# Minibinder variants against a gammaproteobacterial four helix bundle protein

The target was a four helix bundle protein from Gammaproteobacteria, and the sequence used may represent one domain of it. Its site was a helical surface with a small hydrophobic patch surrounded by charged side chains.

Target sequence: MYHEKLDVWQRSCELSVKILIETEKIKNWSFRDQLNRSGLSVPSNIAEGIEKPTMKDKVKFLYISKGSLAEVKTQIIIGEKANYLSAIFSQEVKKDVEAIDFMLTRLIRKIKAPQKTR

Starting minibinder, 74 residues: DKKAILEKAIEFYANGDYDGAVNYLLAEFLDGVFAFKEENPDKAKFLSKDEDLDDEIMKKLAKAIIEFLEKKLQ

Predicted structure:
């Protein structure tokens, strides 16, 4: 599948796995479930968007993925404040979220640009 | 190897794929891109812009990041 070649998809998968592993030790089921779903949603919406046939649908799903990144960041902040997550893990995820968000921004710009091959 | 990463980003740049150059560095040289962002906030603001950017702005951004990283590897 084409989306599997994208750096942004690969990095978002790595983020999701990192979250799944780290949250395994959290006893609060509701928090763990929410954060894991938000983390999985990032690469899932990238994959779905890339495989859509139209530019508008591709962009729509990439923006949904950006929304999932915002959810992850919010839940990481809450998780740190609630002592579910270490400050070190929280800082690492915040950097990953920002990087993936920049990569999504570049991808959306590339998709919206008129495609003229030279 | 950081030199090899930078050489590949320069390849993207030479082919006119400025968004590709920036994305590759974000994926493979993240700490370097964040160092650039901290020292060059006015230029780095374009990392978060997804509309109304022409290729000239992206070319300048990609070039600035590459030059910053070349200096860092000296």
């Amino acid at each position: 599948m084409y989306h599997e070649k994208l750096d942004v998809w690969q990095r978002s998968c790595e983020l999701s796995v990192k979250i799944l592993i780290e949250t395994e030790k959290i006893k609060n089921w509701s928090f763990r479930d929410q954060l894991n779903r938000s983390g999985l949603s990032v690469p899932s919406n990238i994959a779905e968007g890339i495989e859509k046939p139209t530019m508008k649908d591709k962009v729509k799903f990439l923006y949904i993925s950006k929304g999932s990144l915002a959810e992850v960041k919010t839940q990481i902040i809450i998780g740190e404040k609630a002592n579910y997550l270490s400050a070190i893990f929280s800082q690492e995820v915040k950097k990953d979220v920002e990087a993936i968000d920049f990569m999504l921004t570049r991808l959306i710009r590339k998709i919206k640009a008129p495609q003229k091959t030279r | 190897d950081k030199k090899a990463i930078l050489e590949k980003a320069i390849e993207f740049y030479a082919n006119g794929d400025y968004d590709g150059a920036v994305n590759y560095l974000l994926a493979e040289f993240l700490d370097g891109v964040f160092a650039f962002k901290e020292e060059n906030p006015d230029k780095a603001k374009f990392l978060s812009k997804d509309e109304d950017l022409d290729d000239e702005i992206m070319k300048k951004l990609a070039k600035a990041i590459i030059e910053f990283l070349e200096k860092k590897l000296q």

Target residues A99, F102 and M103 formed the patch, bordered by the basic R11, K95, R106 and R109 and the acidic D7 and E98. The starting binder met this surface mainly through its second, third and fourth helices. Each round applied one or two mutations to the best design so far, initially the starting design. All structures were modeled, and every outcome was a prediction from scoring the modeled interface rather than a measurement.

## Round 1: F34M

F34M scored below the starting design and was dropped. In the binder's third helix, F34 had rested against target K95 and E98, whose side chains offer nonpolar carbons beneath their charged tips. The methionine variant could not be placed reliably on the target. A flexible chain may have covered those carbons less well than a flat ring.

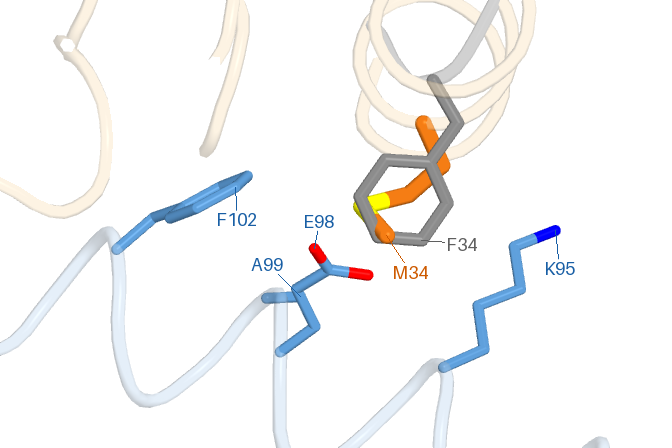
F34M is shown near target K95, E98, A99 and F102, with the old side chain gray, the new one orange and the target's residues blue. Only one of the repeated predictions is pictured each time, with dashes for its possible hydrogen bonds; some don't hold up in repeat predictions, and the text doesn't count them.

## Round 2: F46E

F46E left the score essentially unchanged and was not kept. Binder position 46, in the fourth helix, made a backbone hydrogen bond to target R106 with either residue. A contact that does not depend on the side chain plausibly explains why even an aromatic-to-acidic swap mattered little.

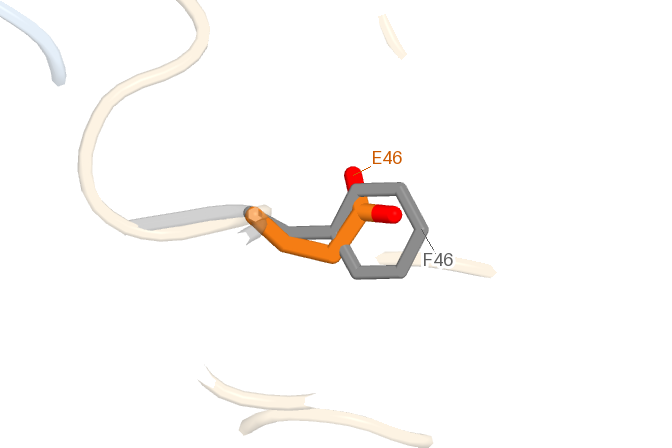
F46E is shown with no target residue close enough to be drawn.

## Round 3: A27V

A27V underperformed in silico, so alanine stayed. A27, in the binder's second helix, had sat against target D7 and made a backbone hydrogen bond to target R11. Valine yielded no dependable model of the complex. Its branched side chain is bulkier and less suited to a helix, and either property could have disturbed this close approach.

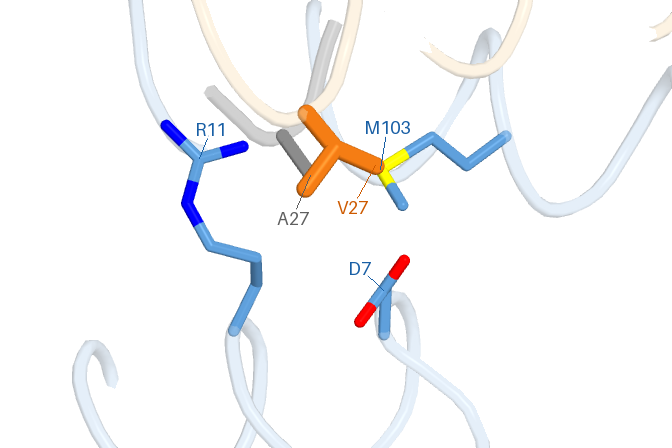
A27V is shown beside target D7, R11 and M103.

## Round 4: N23F

N23F brought a predicted loss and was discarded. The binder's N23, also in the second helix, had lain against target M103 and R106. Although phenylalanine can pair well with both methionine and arginine, the variant's position on the target was uncertain, suggesting that the ring was too large for the space.

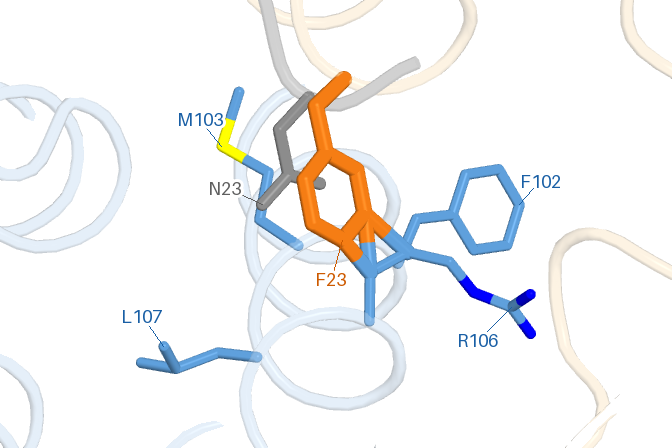
N23F is shown with target F102, M103, R106 and L107.

## Round 5: F34H

F34H was inferior to the starting design by the score and was not retained. No trustworthy arrangement replaced the packing of binder F34 against target K95 and E98. Histidine kept a flat ring but made it smaller and more polar, so ring shape alone appeared insufficient here.

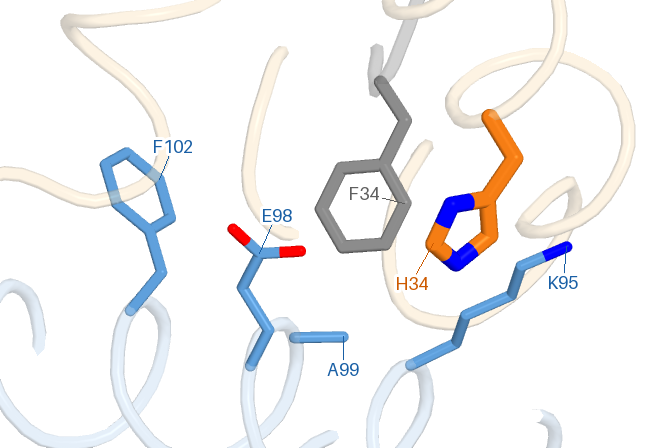
F34H is shown among target K95, E98, A99 and F102.

## Round 6: D19P

With D19P, the design was predicted to bind worse, and aspartate remained. Near the start of the binder's second helix, D19 had packed against target R106 and R109 and formed salt bridges with both. The proline variant had no reliable placement. Losing the negative charge beside these arginines was a likely cause, though proline could also have strained the backbone.

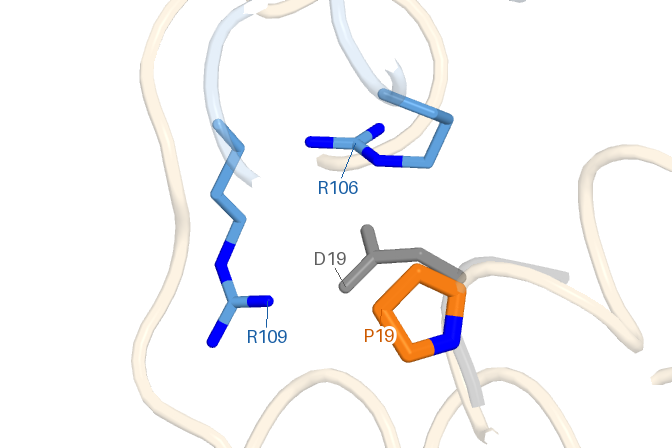
D19P is overlaid on the starting design's pose, next to target R106 and R109.

## Round 7: D31R

D31R scored below the starting design and was set aside. D31, in the binder's third helix, had formed a salt bridge with target K95. The variant's contacts could not be established, but reversing the charge presumably turned attraction to that lysine into repulsion.

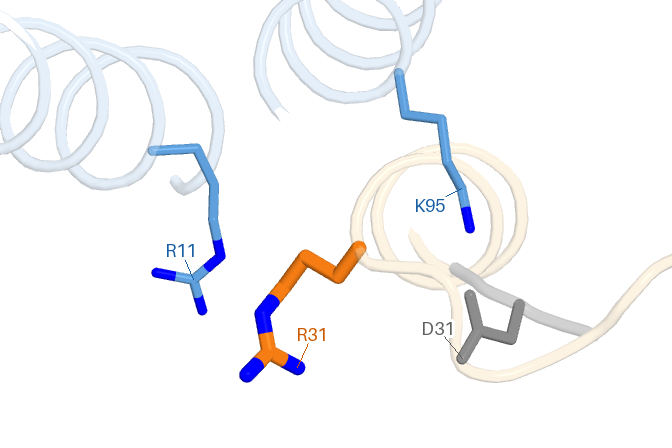
D31R is overlaid on the starting design's pose, near target R11 and K95.

## Round 8: F34L

F34L underperformed the starting design in silico, leaving phenylalanine in place. Leucine preserved the hydrophobic character of the binder residue facing target K95 and E98, yet gave no convincing complex. Together with the methionine and histidine results, this suggested that the position needed a side chain both broad and nonpolar.

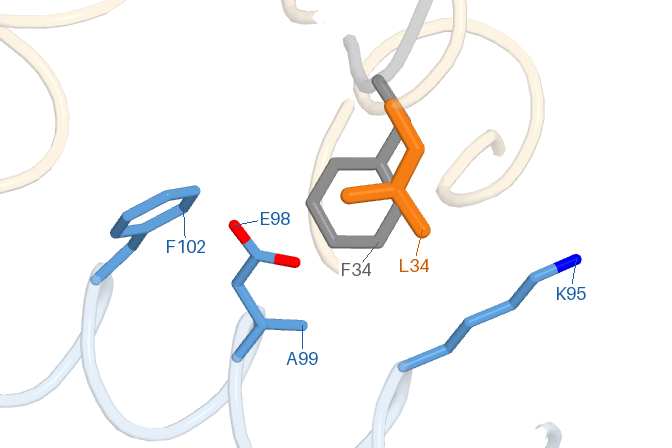
F34L is shown with target K95, E98, A99 and F102.

## Round 9: D54Y

D54Y produced a predicted loss and was dropped. Binder D54 lay in a loop and had only grazed target R109, while the tyrosine variant could not be positioned with confidence. So faint a contact did not explain the result, although a change in loop shape or local charge was possible.

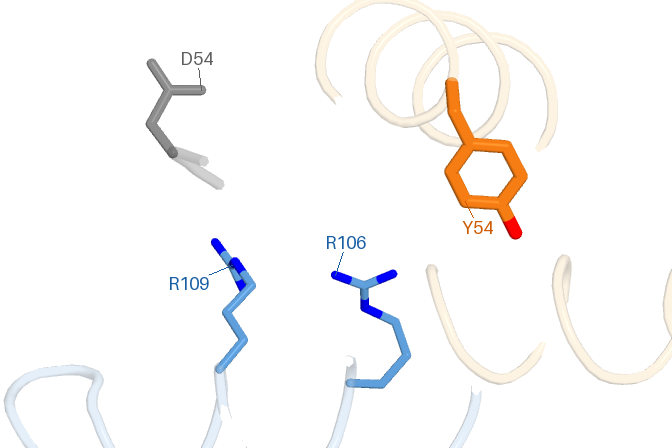
D54Y is overlaid on the starting design's pose, alongside target R106 and R109.

## Round 10: L30Q+S48L

L30Q+S48L was inferior by the score, and neither mutation was kept. Binder L30 had touched target A99, and binder S48 had touched target F102. No dependable pose emerged for the pair. Glutamine may have weakened a nonpolar contact, or leucine may have crowded a space that suited serine, but the effects were not separated.

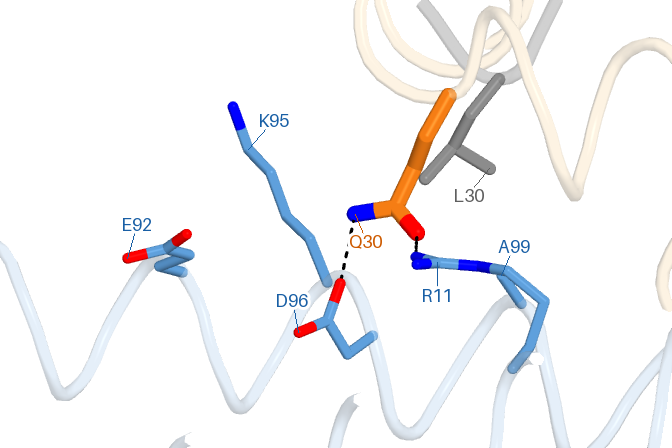
L30Q is shown with target R11, E92, K95, D96 and A99.

## Round 11: D19W+L53Y

D19W+L53Y was predicted to bind worse, so the starting design remained the best design so far. Tryptophan removed the binder charge that had paired with target R106 and R109. Tyrosine replaced a binder loop leucine that had leaned on R109 and made a backbone hydrogen bond to it. The variant's contacts were uncertain. Its loss fitted a need for aspartate at position 19, but either mutation could have been responsible.

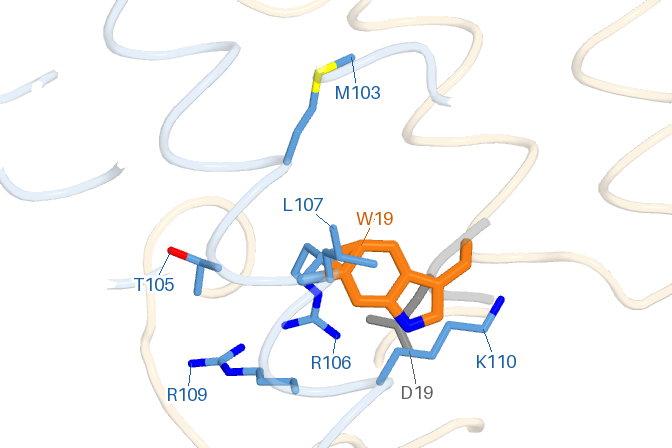
D19W is shown with nearby target residues, including M103, R106, R109 and K110.

## Round 12: D50A

D50A scored far above the starting design and became the best design so far. In the binder's fourth helix, D50 had hydrogen-bonded to target Y63 and touched target T105. Alanine gave up that hydrogen bond but nestled against target F102, T105 and R106, adding a backbone hydrogen bond to R106.

The pose shifted as well. Binder V22 reached target F102, and binder L30 moved from target A99 to K95 and D96. Binder N23 lost its packing against target R106, as did binder K37 against target F102. A carboxylate is costly to bury beside an aromatic ring, so the small, helix-favoring alanine probably let the binder settle more closely over the patch.

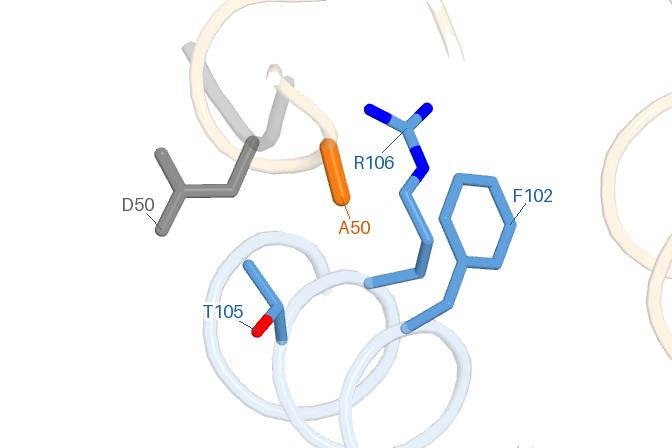
D50A is shown with target F102, T105 and R106, with the earlier binder overlaid on the variant's pose.

## Round 13: F12Y+Y24H

F12Y+Y24H outperformed the D50A design in silico, and both mutations were carried forward. Binder Y24, in the second helix, had scarcely reached target D7, whereas H24 made both side-chain and backbone hydrogen bonds with it. Binder L30 also gained packing against target R11. Position 12, in the binder's first helix, had no lasting target contact before or after. A compact hydrogen-bond donor plausibly suited D7, but neither mutation was tested alone, so the gain belonged to the pair.

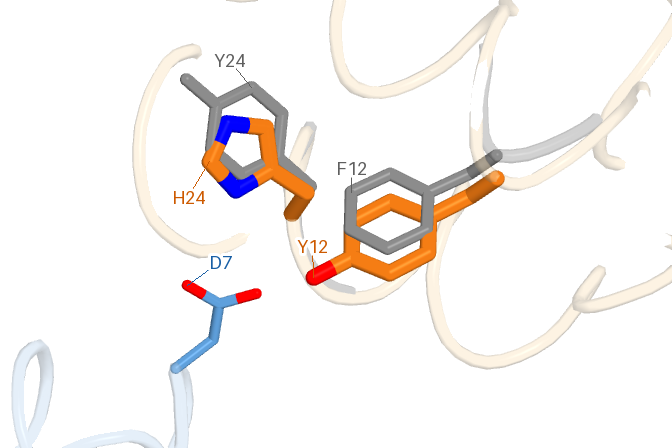
F12Y+Y24H is shown with target D7.

## Round 14: E51Q

E51Q scored about level with the best design so far and was not adopted. Glutamate and glutamine at this position in the binder's fourth helix both made a backbone hydrogen bond to target R109. As at binder position 46, the side chain's charge seemed to matter little when the contact ran through the backbone.

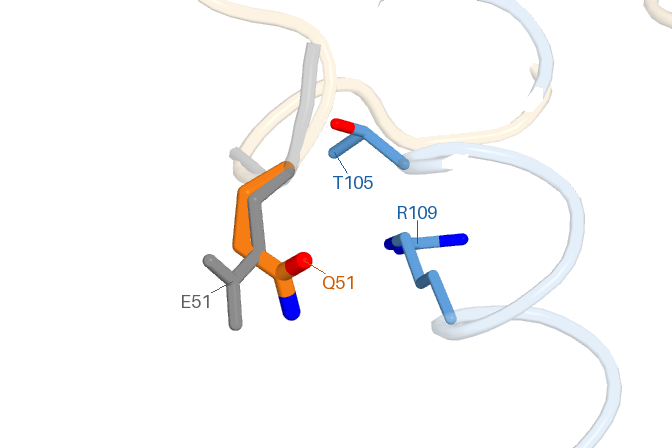
E51Q is shown near target T105 and R109.

## Round 15: L30R+L47K

L30R+L47K caused a large predicted loss and was discarded. Binder L30 had fitted among target R11, K95 and D96, while binder L47 had rested on target F102. With both leucines replaced by positive residues, no credible pose was found. Arginine may have been repelled by R11 and K95, and lysine was probably a poor partner for F102, though their shares of the loss were unknown.

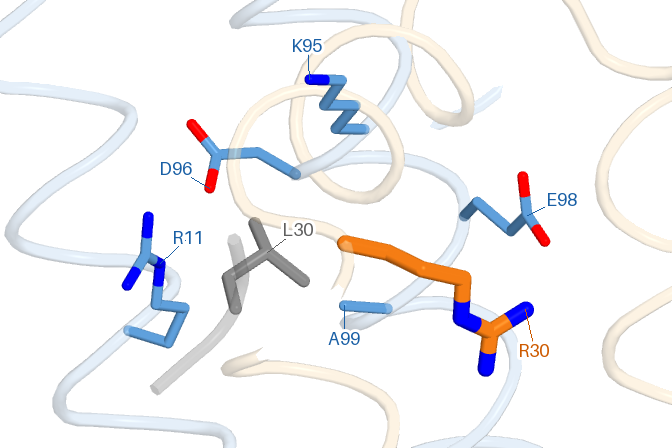
L30R is overlaid on the earlier design's pose, among target R11, K95, D96, E98 and A99.

## Round 16: D19N

D19N was far inferior by the score, so aspartate was retained. In the best design so far, binder D19 lay against target R106 and formed a salt bridge with it. Asparagine has nearly the same size and shape but no charge, and the variant could not be placed reliably. This was the clearest sign that the negative charge mattered, consistent with the proline and tryptophan variants.

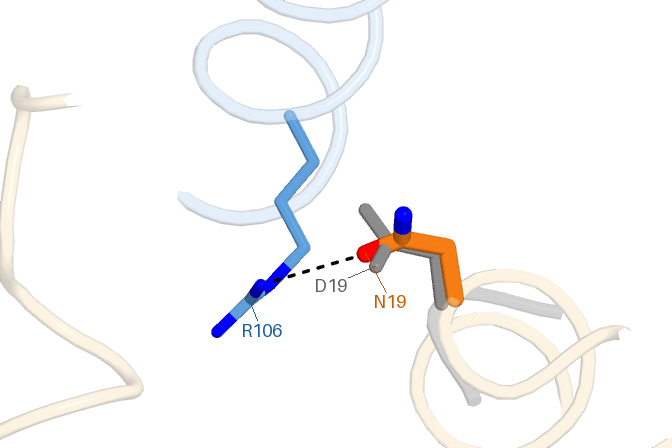
D19N is shown beside target R106.

## Round 17: N23D+F34H

N23D+F34H scored far below the best design so far and was dropped. Binder N23 had contacted target M103, and binder F34 had covered target K95 and E98. The variant's interface was left undefined. F34H had already underperformed alone in the starting design. A new charge beside the nonpolar M103 may have added a penalty, but N23D was not tested separately.

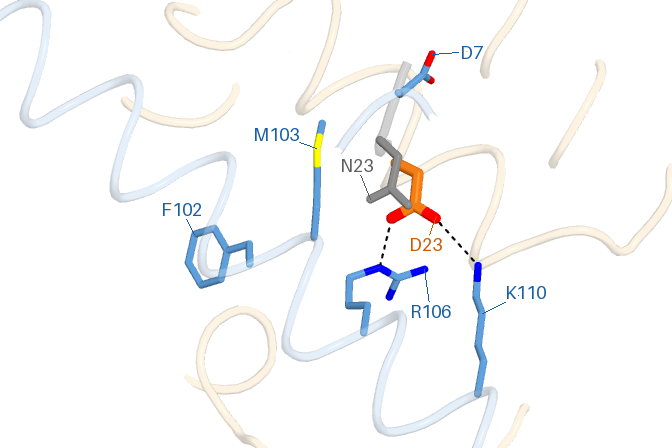
N23D is shown with target D7, F102, M103, R106 and K110.

## Round 18: L26F+F34M

L26F+F34M underperformed in silico and was not carried forward. In the binder's second helix, L26 had spanned target A99, F102 and M103, whereas F26 reached only A99 and F102. Binder M34 still touched target K95 and E98. Elsewhere, binder H24 lost its hydrogen bonds to target D7, and binder L30 lost contact with target R11. The larger residue at position 26 may have nudged the helix away, but F34M had scored poorly alone and could also account for the loss.

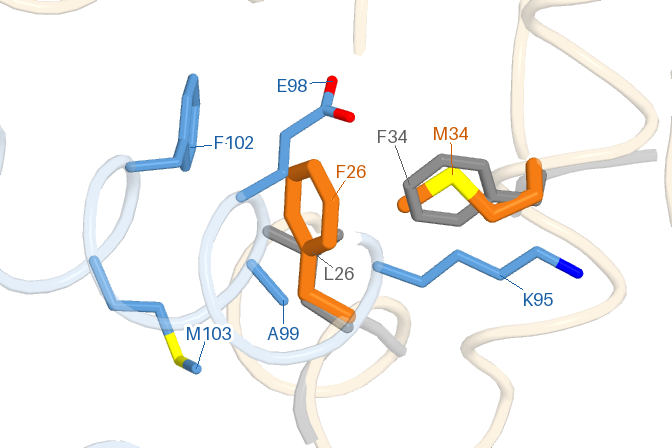
L26F+F34M is shown with target K95, E98, A99, F102 and M103.

## Round 19: L47F

L47F was predicted to bind better than the best design so far and was kept. Both leucine and phenylalanine, in the binder's fourth helix, packed against target F102. Binder H24 gained packing against target D7, while binder A50 lost its packing against target R106. Since position 47 kept the same partner, the gain may have come from a better fit between two aromatic rings.

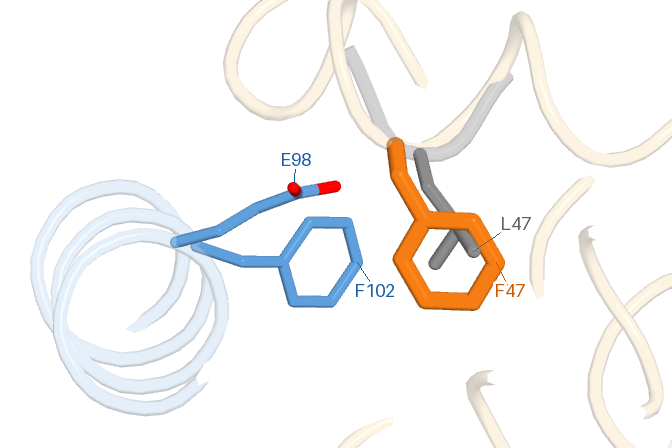
L47F is shown next to target E98 and F102.

## The design with F12Y+Y24H+L47F+D50A

The best design overall carried F12Y+Y24H+L47F+D50A. It scored far above the starting design, and its interface was modeled with confidence.

Final sequence: DKKAILEKAIEYYANGDYDGAVNHLLAEFLDGVFAFKEENPDKAKFFSKAEDLDDEIMKKLAKAIIEFLEKKLQ

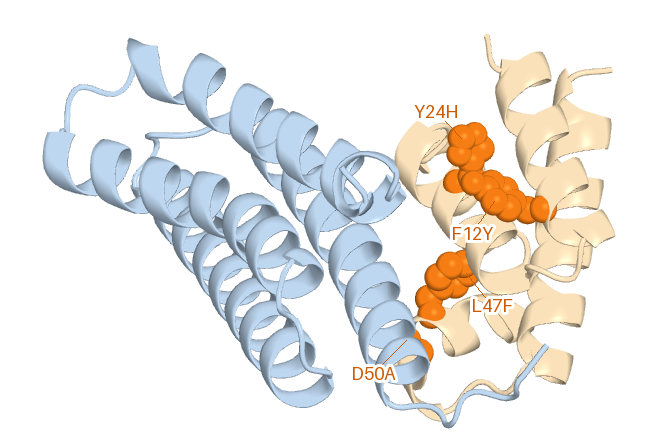
The whole final complex is shown with the target pale blue, the binder pale orange and the side chains of F12Y+Y24H+L47F+D50A as orange spheres.

## What the predictions favored against this target

The predictions favored close, nonpolar cover of target F102, which binder V22, L26, F47, A50, L53 and M58 surrounded in the final model. Small, uncharged alanine was strongly preferred to aspartate at binder position 50, and phenylalanine was preferred to leucine at 47. Binder L26 also reached target A99 and M103, spanning the patch.

Around the rim, they favored a negative charge at binder position 19 for target R106, and phenylalanine at 34 against target K95 and E98. Alanine at binder position 27 and asparagine at 23 each scored above a bulkier replacement. Binder H24, favored together with Y12, supplied hydrogen bonds to target D7. Binder L30 lay among target R11, K95 and D96, and binder K37 paired with target E98.

The binder changes to avoid, by these predictions, were removing the charge at 19, adding bulk at 23 or 27, and using methionine, histidine or leucine at 34. D31R and D54Y were also disfavored in the starting design. Polar or charged replacements at 30 and 47 appeared only in pairs that underperformed, so the evidence against each was weaker. The mutations at 46 and 51, where contact ran through the backbone, made little predicted difference.